# Substitutions in a nanobody designed against Vibrio tapetis TusB/DsrH

The target was a putative sulphur relay protein of the TusB/DsrH family from Vibrio tapetis.

Target sequence: MLHIIKTIAGLNDAMQYSNESDEFILVEAAIYAANAGHKDFKLIHVAPERVFLLSADIDARGLNEFVDVRFEVVDFSGWVTLTERHSQTMTWD

Starting nanobody sequence: QVQLVETGGGLVQPGGSLRLSCTASGFTVSTNNMTWYRQAPGKQRELVAVISTANNRKNYTDSVRGRFTISRDNTKNMVYLQMNSLKPEDTAVYYCNVRRSDSWGQGTQVTVSS

Predicted structure:
Amino acid sequence: MLHIIKTIAGLNDAMQYSNESDEFILVEAAIYAANAGHKDFKLIHVAPERVFLLSADIDARGLNEFVDVRFEVVDFSGWVTLTERHSQTMTWD
Amino acid sequence: QVQLVETGGGLVQPGGSLRLSCTASGFTVSTNNMTWYRQAPGKQRELVAVISTANNRKNYTDSVRGRFTISRDNTKNMVYLQMNSLKPEDTAVYYCNVRRSDSWGQGTQVTVSS
């Protein structure tokens, strides 16, 4: 399953219901949790390779120098590729 | 001891509706995240819907979003799944669960066929 996470509250919920093969894309307000200095960074309990960040939302928030480098940054076409790897998606807002 | 009893399944035509009920005992629905899962024959049990304790937030798999609604009645200690615009792909045994526990009811069969 691909978890599409729009909010910090959604991140917290999604982490409780993920399986080992699940991947996560952080978008919108959820992108703030990808900064290792953010109080909610600790919510990301999974291997960093399973977590993706939308470049548009990083750029819009000026987070380029603050997001943890272990997370892969993707554009909208990368988001489509992620979606195609999974039989189901779930959006958390 | 945690017990979950699912009811309300049945045979329905495509485009029809069903309301599933989950009676919970051994814990309080209002203080726990509650979920619906489904399992089609030969497939793994899959997440369908989550209702969280915080602000009654509701999240759905995208295949059911806009068609299904999870809700709860804290006075009756029950959880519901309203299923509208049913499709043959929704055919499965439906289960409710608490927090992602290993305690499962028998489930309720939903069959959508023309």

The site comprised helical Asp13 and Gln16, loop residues Met1 and Tyr17 to Asn19, and strand residues Ile4 and Gln88 to Asp93. All structures and outcomes reported here were computed, and no affinity was measured.

Numbering ran sequentially along each chain, without an antibody numbering scheme. Initially, the nanobody's CDR loops met the target's helix and adjoining loop, with Arg57 forming a salt bridge to target Asp13. Its Asn59, together with framework residues including Asp62 and Arg65, engaged the target's terminal strand. Every substitution was made in the nanobody, and each variant was built on and compared with the current lead, beginning with the starting design.

Variant 1. Changing asparagine 33 to valine in CDR1 reduced predicted binding. Asn33 had hydrogen-bonded to target Gln16, whereas valine packed against target Tyr17. Nonpolar contact apparently did not replace a hydrogen-bonding side chain here, and the substitution was dropped.

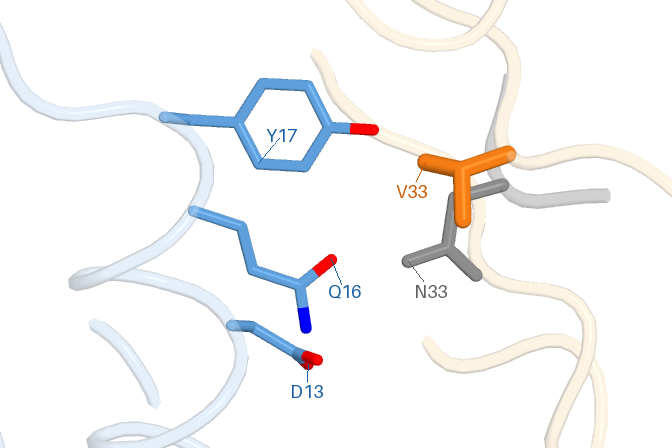
Asparagine 33 to valine beside target Asp13, Gln16 and Tyr17, with the old side chain gray, the new one orange and target residues blue. The close-ups each come from a single predicted structure, whose polar contacts are dashed; some don't hold up in repeat predictions, and the text doesn't count them.

Variant 2. With arginine 99 to tyrosine in CDR3, predicted binding was essentially unchanged. Arginine had only grazed target Tyr17, while the new ring packed against both Gln16 and Tyr17. However, nanobody Arg100 lost its contacts with target Tyr17, Ser18 and Asn19, which may have cancelled the gain. The current lead stood.

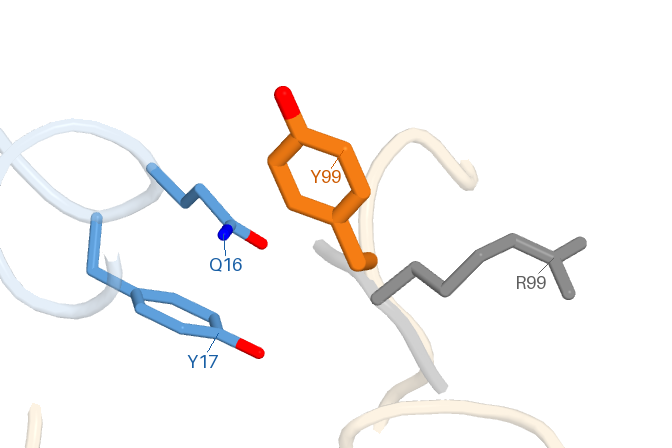
Arginine 99 to tyrosine, with target Gln16 and Tyr17.

Variant 3. Serine 52 to histidine and asparagine 59 to aspartate in CDR2, with arginine 100 to methionine in CDR3, greatly reduced predicted binding. Ser52 had lightly touched target Asp13, Asn59 had packed on Trp92 and bonded to the Asp93 backbone, and Arg100 had held the target loop. The variant could not be placed reliably, so no new contacts could be read, and it was discarded.

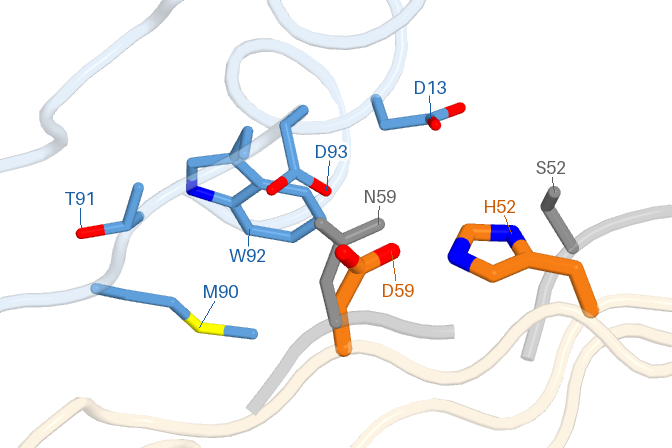
Asparagine 59 to aspartate and serine 52 to histidine, with target Asp13 and Met90 to Asp93.

Variant 4. Combining serine 52 to threonine, asparagine 59 to aspartate and arginine 100 to leucine also reduced predicted binding sharply. Again no dependable complex emerged. Aspartate lacks asparagine's side-chain hydrogen-bond donor and might be repelled by target Asp93, but its effect was not isolated. All three were rejected.

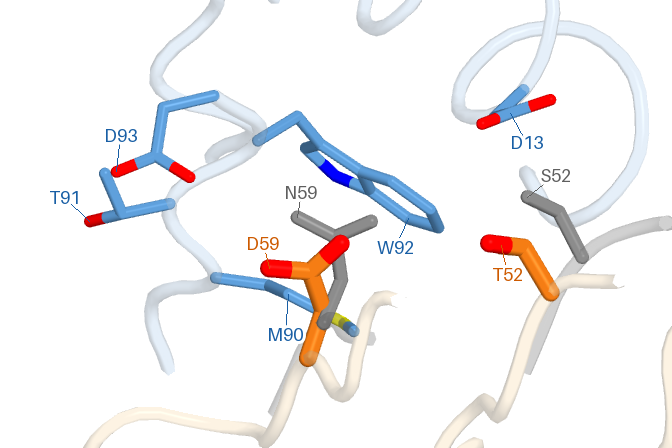
Asparagine 59 to aspartate and serine 52 to threonine, with target Asp13 and Met90 to Asp93.

Variant 5. Asparagine 33 to aspartate, paired with arginine 99 to tyrosine, left predicted binding about the same. Position 33 switched its hydrogen bond from target Gln16 to Tyr17. Tyr99 packed against both, while nanobody Arg100 stopped packing on Tyr17. Set beside variant 1, this suggested that polarity at 33 mattered more than the particular partner. Neither substitution was adopted at this stage.

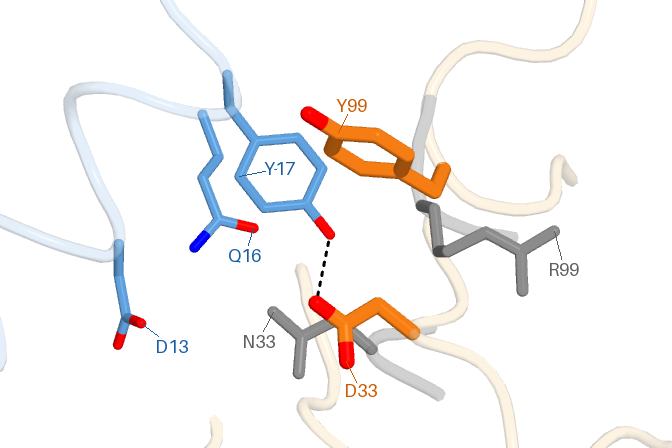
Asparagine 33 to aspartate and arginine 99 to tyrosine, with target Asp13, Gln16 and Tyr17.

Variant 6. Asparagine 59 to isoleucine with arginine 100 to tyrosine caused a large reduction in predicted binding. Both original side chains had hydrogen-bonded to the target backbone, at Asp93 and Ser18 respectively. Disrupting those bonds may have contributed, but the binding geometry was too uncertain to tell. The pair was dropped.

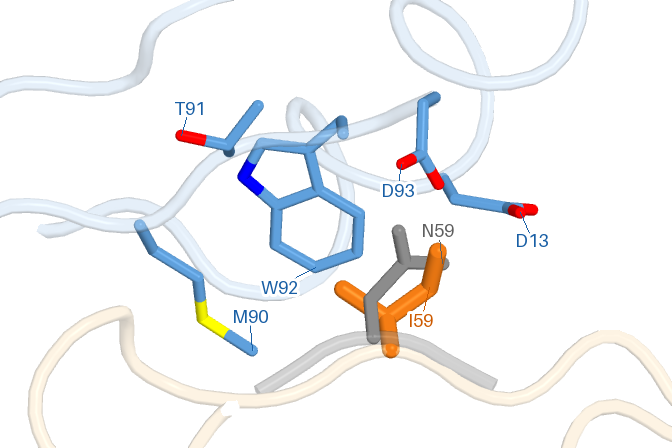
Asparagine 59 to isoleucine, with target Asp13 and Met90 to Asp93.

Variant 7. After asparagine 33 to leucine and valine 50 to threonine in CDR2, predicted binding was severely reduced. The pair removed the polar group that had bonded to target Gln16 and put a hydroxyl where valine had packed against Tyr17 and Trp92. Either mismatch could have mattered, though no reliable arrangement was obtained. Neither was kept.

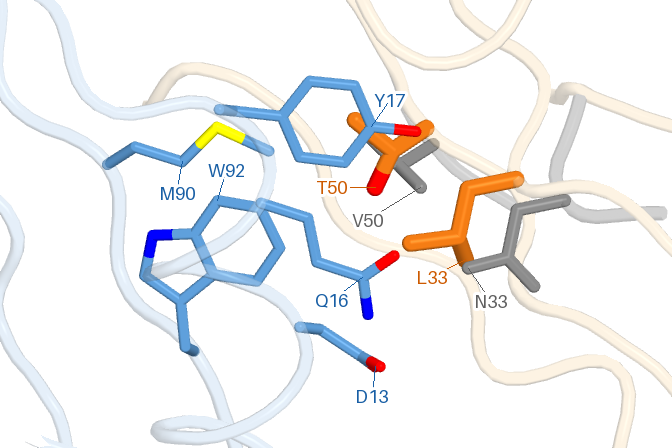
Valine 50 to threonine and asparagine 33 to leucine, with target Asp13, Gln16, Tyr17, Met90 and Trp92.

Variant 8. Serine 52 to isoleucine improved predicted binding. Where serine had scarcely reached target Asp13, isoleucine packed against Asp13 and Tyr17, probably filling unused space. Nanobody Asn33 gained a hydrogen bond to target Tyr17, and Asn59 added packing on Met90 while moving its backbone partner from Asp93 to Thr91. Nanobody Arg57 lost contact with target Ala9. This variant became the current lead.

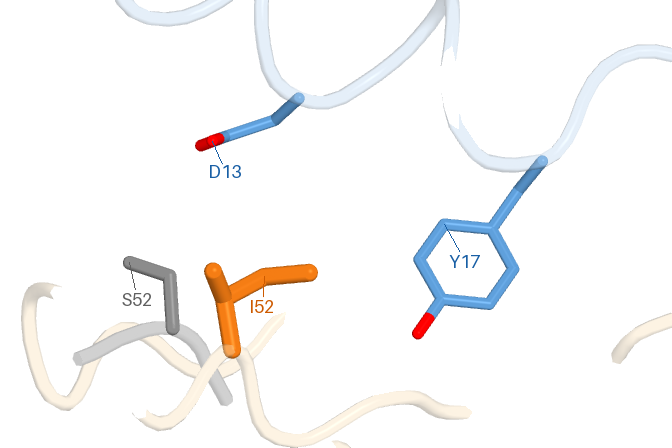
Serine 52 to isoleucine, with target Asp13 and Tyr17.

Variant 9. Arginine 99 to tyrosine, now alongside Ile52, left predicted binding roughly level. Arginine had made no consistent contact, whereas tyrosine packed against target Gln16 and Tyr17 and bonded to the Gln16 backbone. In an apparent trade, nanobody Asn33 lost its bond to target Tyr17, and Arg100 released Tyr17 and Ser18. The current lead was retained.

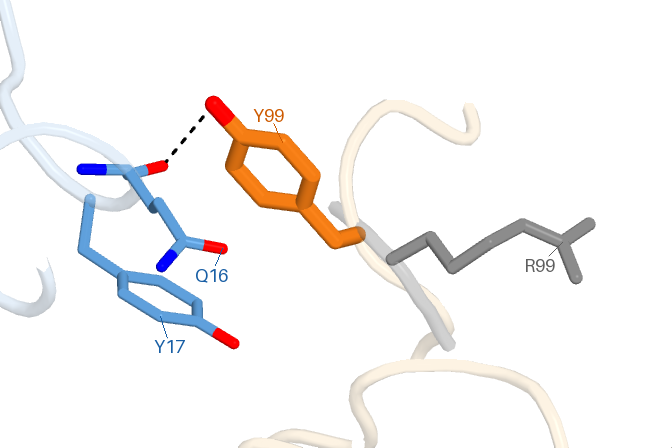
Arginine 99 to tyrosine in the Ile52 design, with target Gln16 and Tyr17.

Variant 10. Valine 50 to alanine, isoleucine 52 to valine and asparagine 59 to aspartate together reduced predicted binding substantially. Two side chains covering target Tyr17 were shortened, and the amide bonded to the Thr91 backbone became an acid. The complex could not be modelled with confidence, leaving the cause unresolved, and the set was discarded.

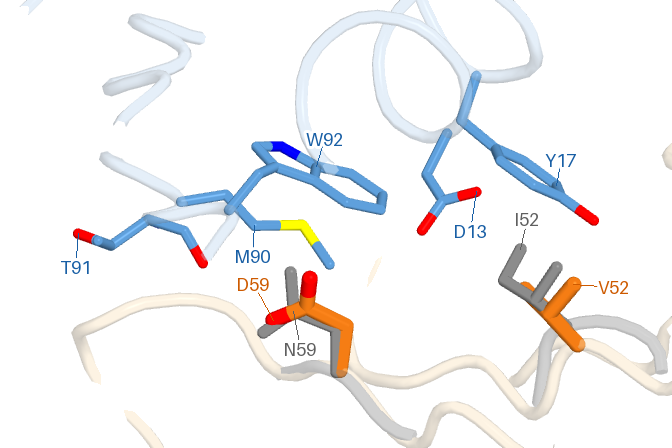
Asparagine 59 to aspartate and isoleucine 52 to valine, laid onto the earlier design's pose, with target Asp13, Tyr17 and Met90 to Trp92.

Variant 11. For arginine 100 to serine, predicted binding was effectively unchanged. Arginine's packing on target Tyr17 and hydrogen bonds to Ser18 and Asn19 gave way to a glancing contact with Tyr17. Those interactions therefore appeared dispensable in this design, although the current lead kept Arg100.

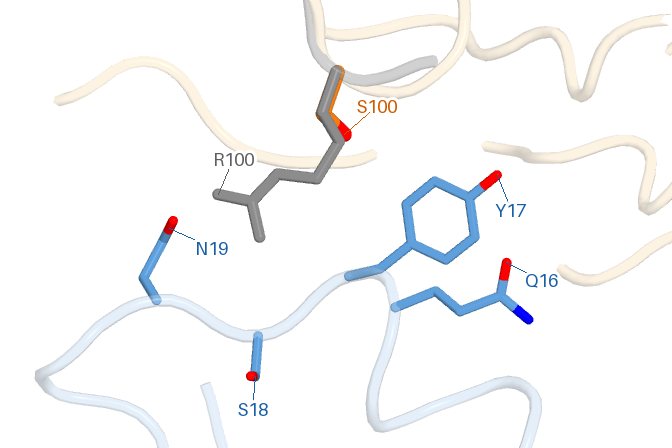
Arginine 100 to serine, with target Gln16 to Asn19.

Variant 12. Valine 50 to threonine, isoleucine 52 to valine and asparagine 59 to serine reduced predicted binding markedly. Thr50 kept its packing and, like nanobody Thr35, gained a hydrogen bond to target Tyr17, while Asn33 lost its own. Val52 no longer reached Tyr17, and Ser59 retained target Trp92 but lost Met90 and Thr91. The new bonds seemingly could not offset these combined losses, and the variant was rejected.

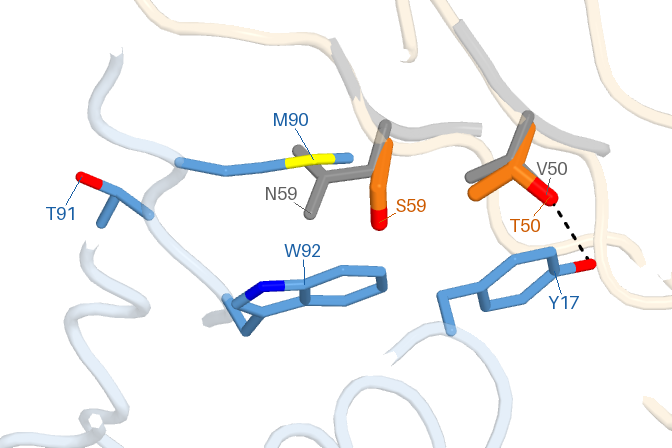
Valine 50 to threonine and asparagine 59 to serine, with target Tyr17 and Met90 to Trp92.

Variant 13. Predicted binding was improved by isoleucine 52 to phenylalanine together with arginine 99 to tyrosine. Phe52 kept target Asp13 and Tyr17 and extended to Trp92, while Tyr99 packed on Gln16 and Tyr17. Nanobody Thr61 gained contact with target Met1, but Asn33 released Gln16 and Arg100 released Tyr17 and Asn19. Because Tyr99 alone had been neutral, the larger ring at 52 probably contributed, alone or in concert with it. Both entered the current lead.

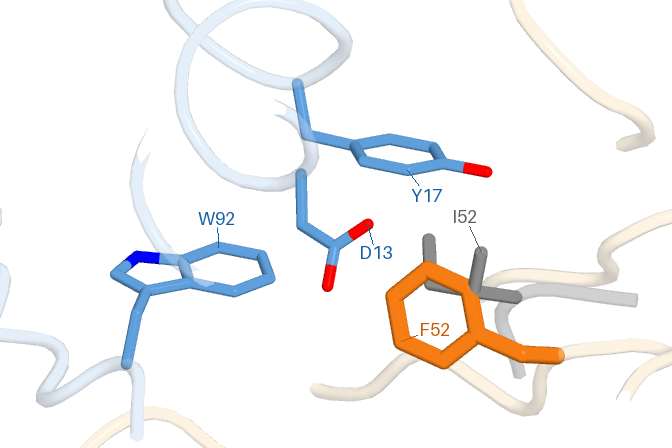
Isoleucine 52 to phenylalanine, with target Asp13, Tyr17 and Trp92.

Variant 14. Asparagine 33 to aspartate, valine 50 to methionine and phenylalanine 52 to isoleucine improved predicted binding further. Asp33 kept the hydrogen bond to target Tyr17 and added packing. Met50 contacted Tyr17 but no longer Trp92, while Ile52 preserved phenylalanine's partners, including Trp92. Nanobody Asn55 gained a bond to target Asp13, Leu47 exchanged Tyr17 for Met1, Thr35 released Tyr17, and Ser63 lost a bond to Gln88. The side chains may have fitted better around Tyr17 as a group, but none could be credited individually. All three were carried forward.

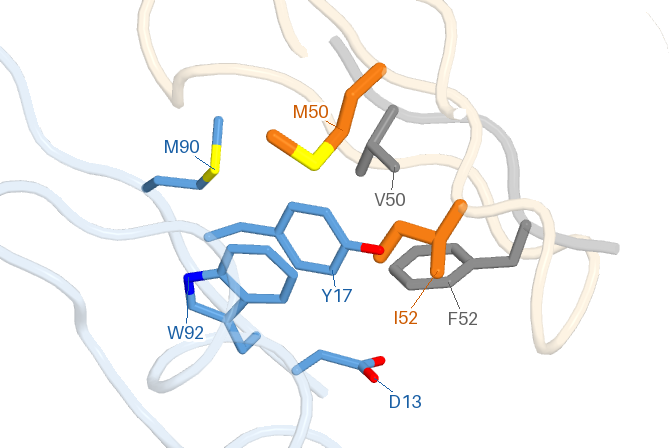
Phenylalanine 52 to isoleucine and valine 50 to methionine, with target Asp13, Tyr17, Met90 and Trp92.

Variant 15. Arginine 100 to isoleucine strongly reduced predicted binding. The hydrogen bond to the target Ser18 backbone disappeared and isoleucine found no stable partner, although nanobody Ser63 regained target Gln88. Since serine had been tolerated in an earlier design, the lost bond did not readily explain so large an effect. A branched hydrophobic residue may suit this polar edge poorly. Arg100 was retained.

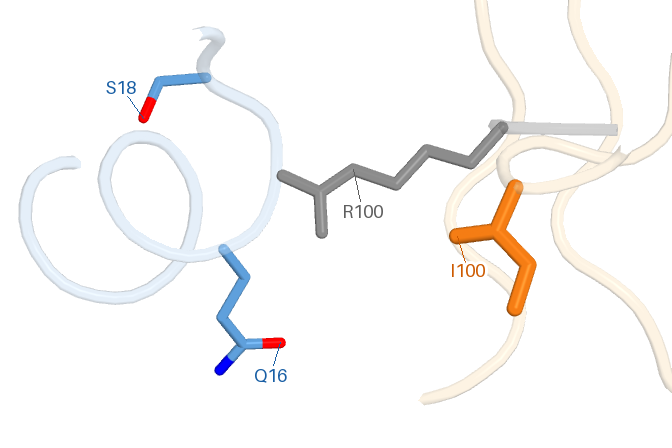
Arginine 100 to isoleucine, with target Gln16 and Ser18.

Variant 16. With isoleucine 52 to proline, tyrosine 99 to leucine and arginine 100 to glycine, predicted binding was reduced. Proline gave up target Asp13 and Trp92 and only brushed Tyr17. Leu99 packed on Gln16 and Tyr17, but the bonds from both 99 and 100 to the Ser18 backbone were lost, as was the bond from nanobody Asn55 to target Asp13. These losses plausibly outweighed the contacts regained by nanobody Thr35 and Ser63, and the current lead stood.

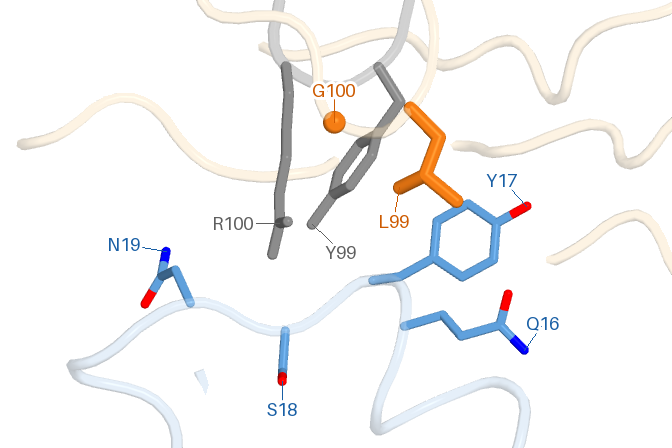
Tyrosine 99 to leucine and arginine 100 to glycine, with target Gln16 to Asn19.

Variant 17. Isoleucine 52 to aspartate, asparagine 55 to glycine in CDR2 and tyrosine 99 to glycine greatly reduced predicted binding. Asp52 lost all of isoleucine's packing and may have been repelled by target Asp13. Gly55 no longer bonded to Asp13, and Gly99 lost Ser18 and hardly touched Tyr17. New packing by nanobody Thr35 and Leu47 apparently did not compensate, and the variant was discarded.

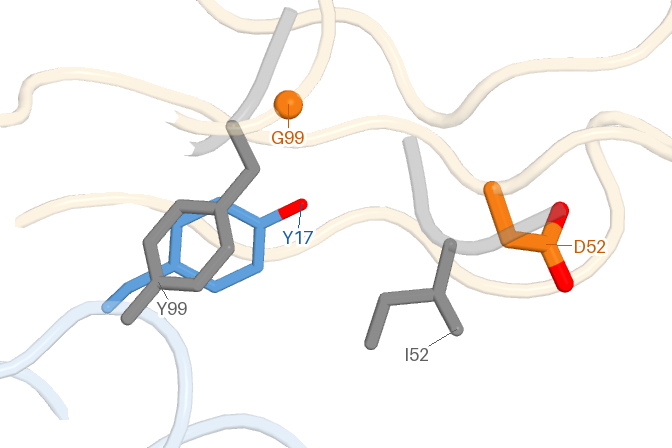
Tyrosine 99 to glycine and isoleucine 52 to aspartate, with target Tyr17 and the old binder laid onto the new pose.

Variant 14 was the best design overall, differing from the start at Asp33, Met50, Ile52 and Tyr99. Its interface was modelled with confidence, and its predicted binding was greatly improved over the starting design.

Final nanobody sequence: QVQLVETGGGLVQPGGSLRLSCTASGFTVSTNDMTWYRQAPGKQRELVAMIITANNRKNYTDSVRGRFTISRDNTKNMVYLQMNSLKPEDTAVYYCNVYRSDSWGQGTQVTVSS

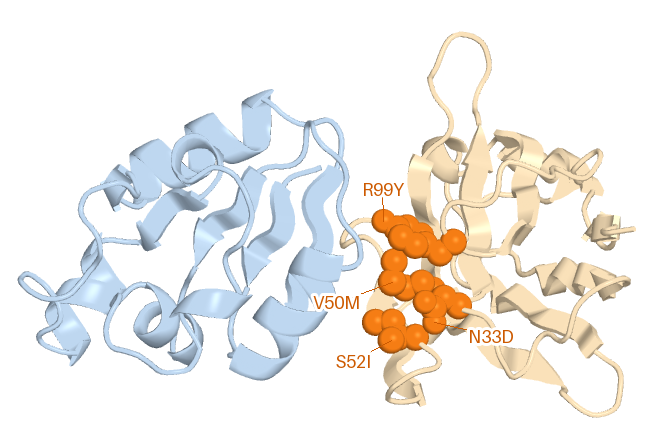
The final complex, with the target pale blue, the nanobody pale orange and side chains that differ from the start as orange spheres.

The predictions favored a binder that surrounded target Tyr17 while holding the terminal strand. The clearest preference was for a large hydrophobic side chain at nanobody position 52, isoleucine or phenylalanine, against target Asp13, Tyr17 and Trp92. Around it, the best design used a hydrogen-bonding residue at 33, a nonpolar one at 50 and a tyrosine at 99 that was neutral on its own. Nanobody Asn55 and Arg57 supplied polar and positive partners for target Asp13. Along the strand, nanobody Asn59, Asp62 and Arg65 hydrogen-bonded to target Thr89 or Thr91, and Leu47 packed on Met90. Positions 47, 57, 62 and 65 were never varied, so their importance was inferred only from contacts.

The predictions disfavored valine at 33 and isoleucine at 100, where arginine or, in an earlier design, serine was accepted. Every variant that replaced Asn59, shortened Val50 or Ile52, or put threonine at 50 also had reduced predicted binding, although each carried other substitutions as well.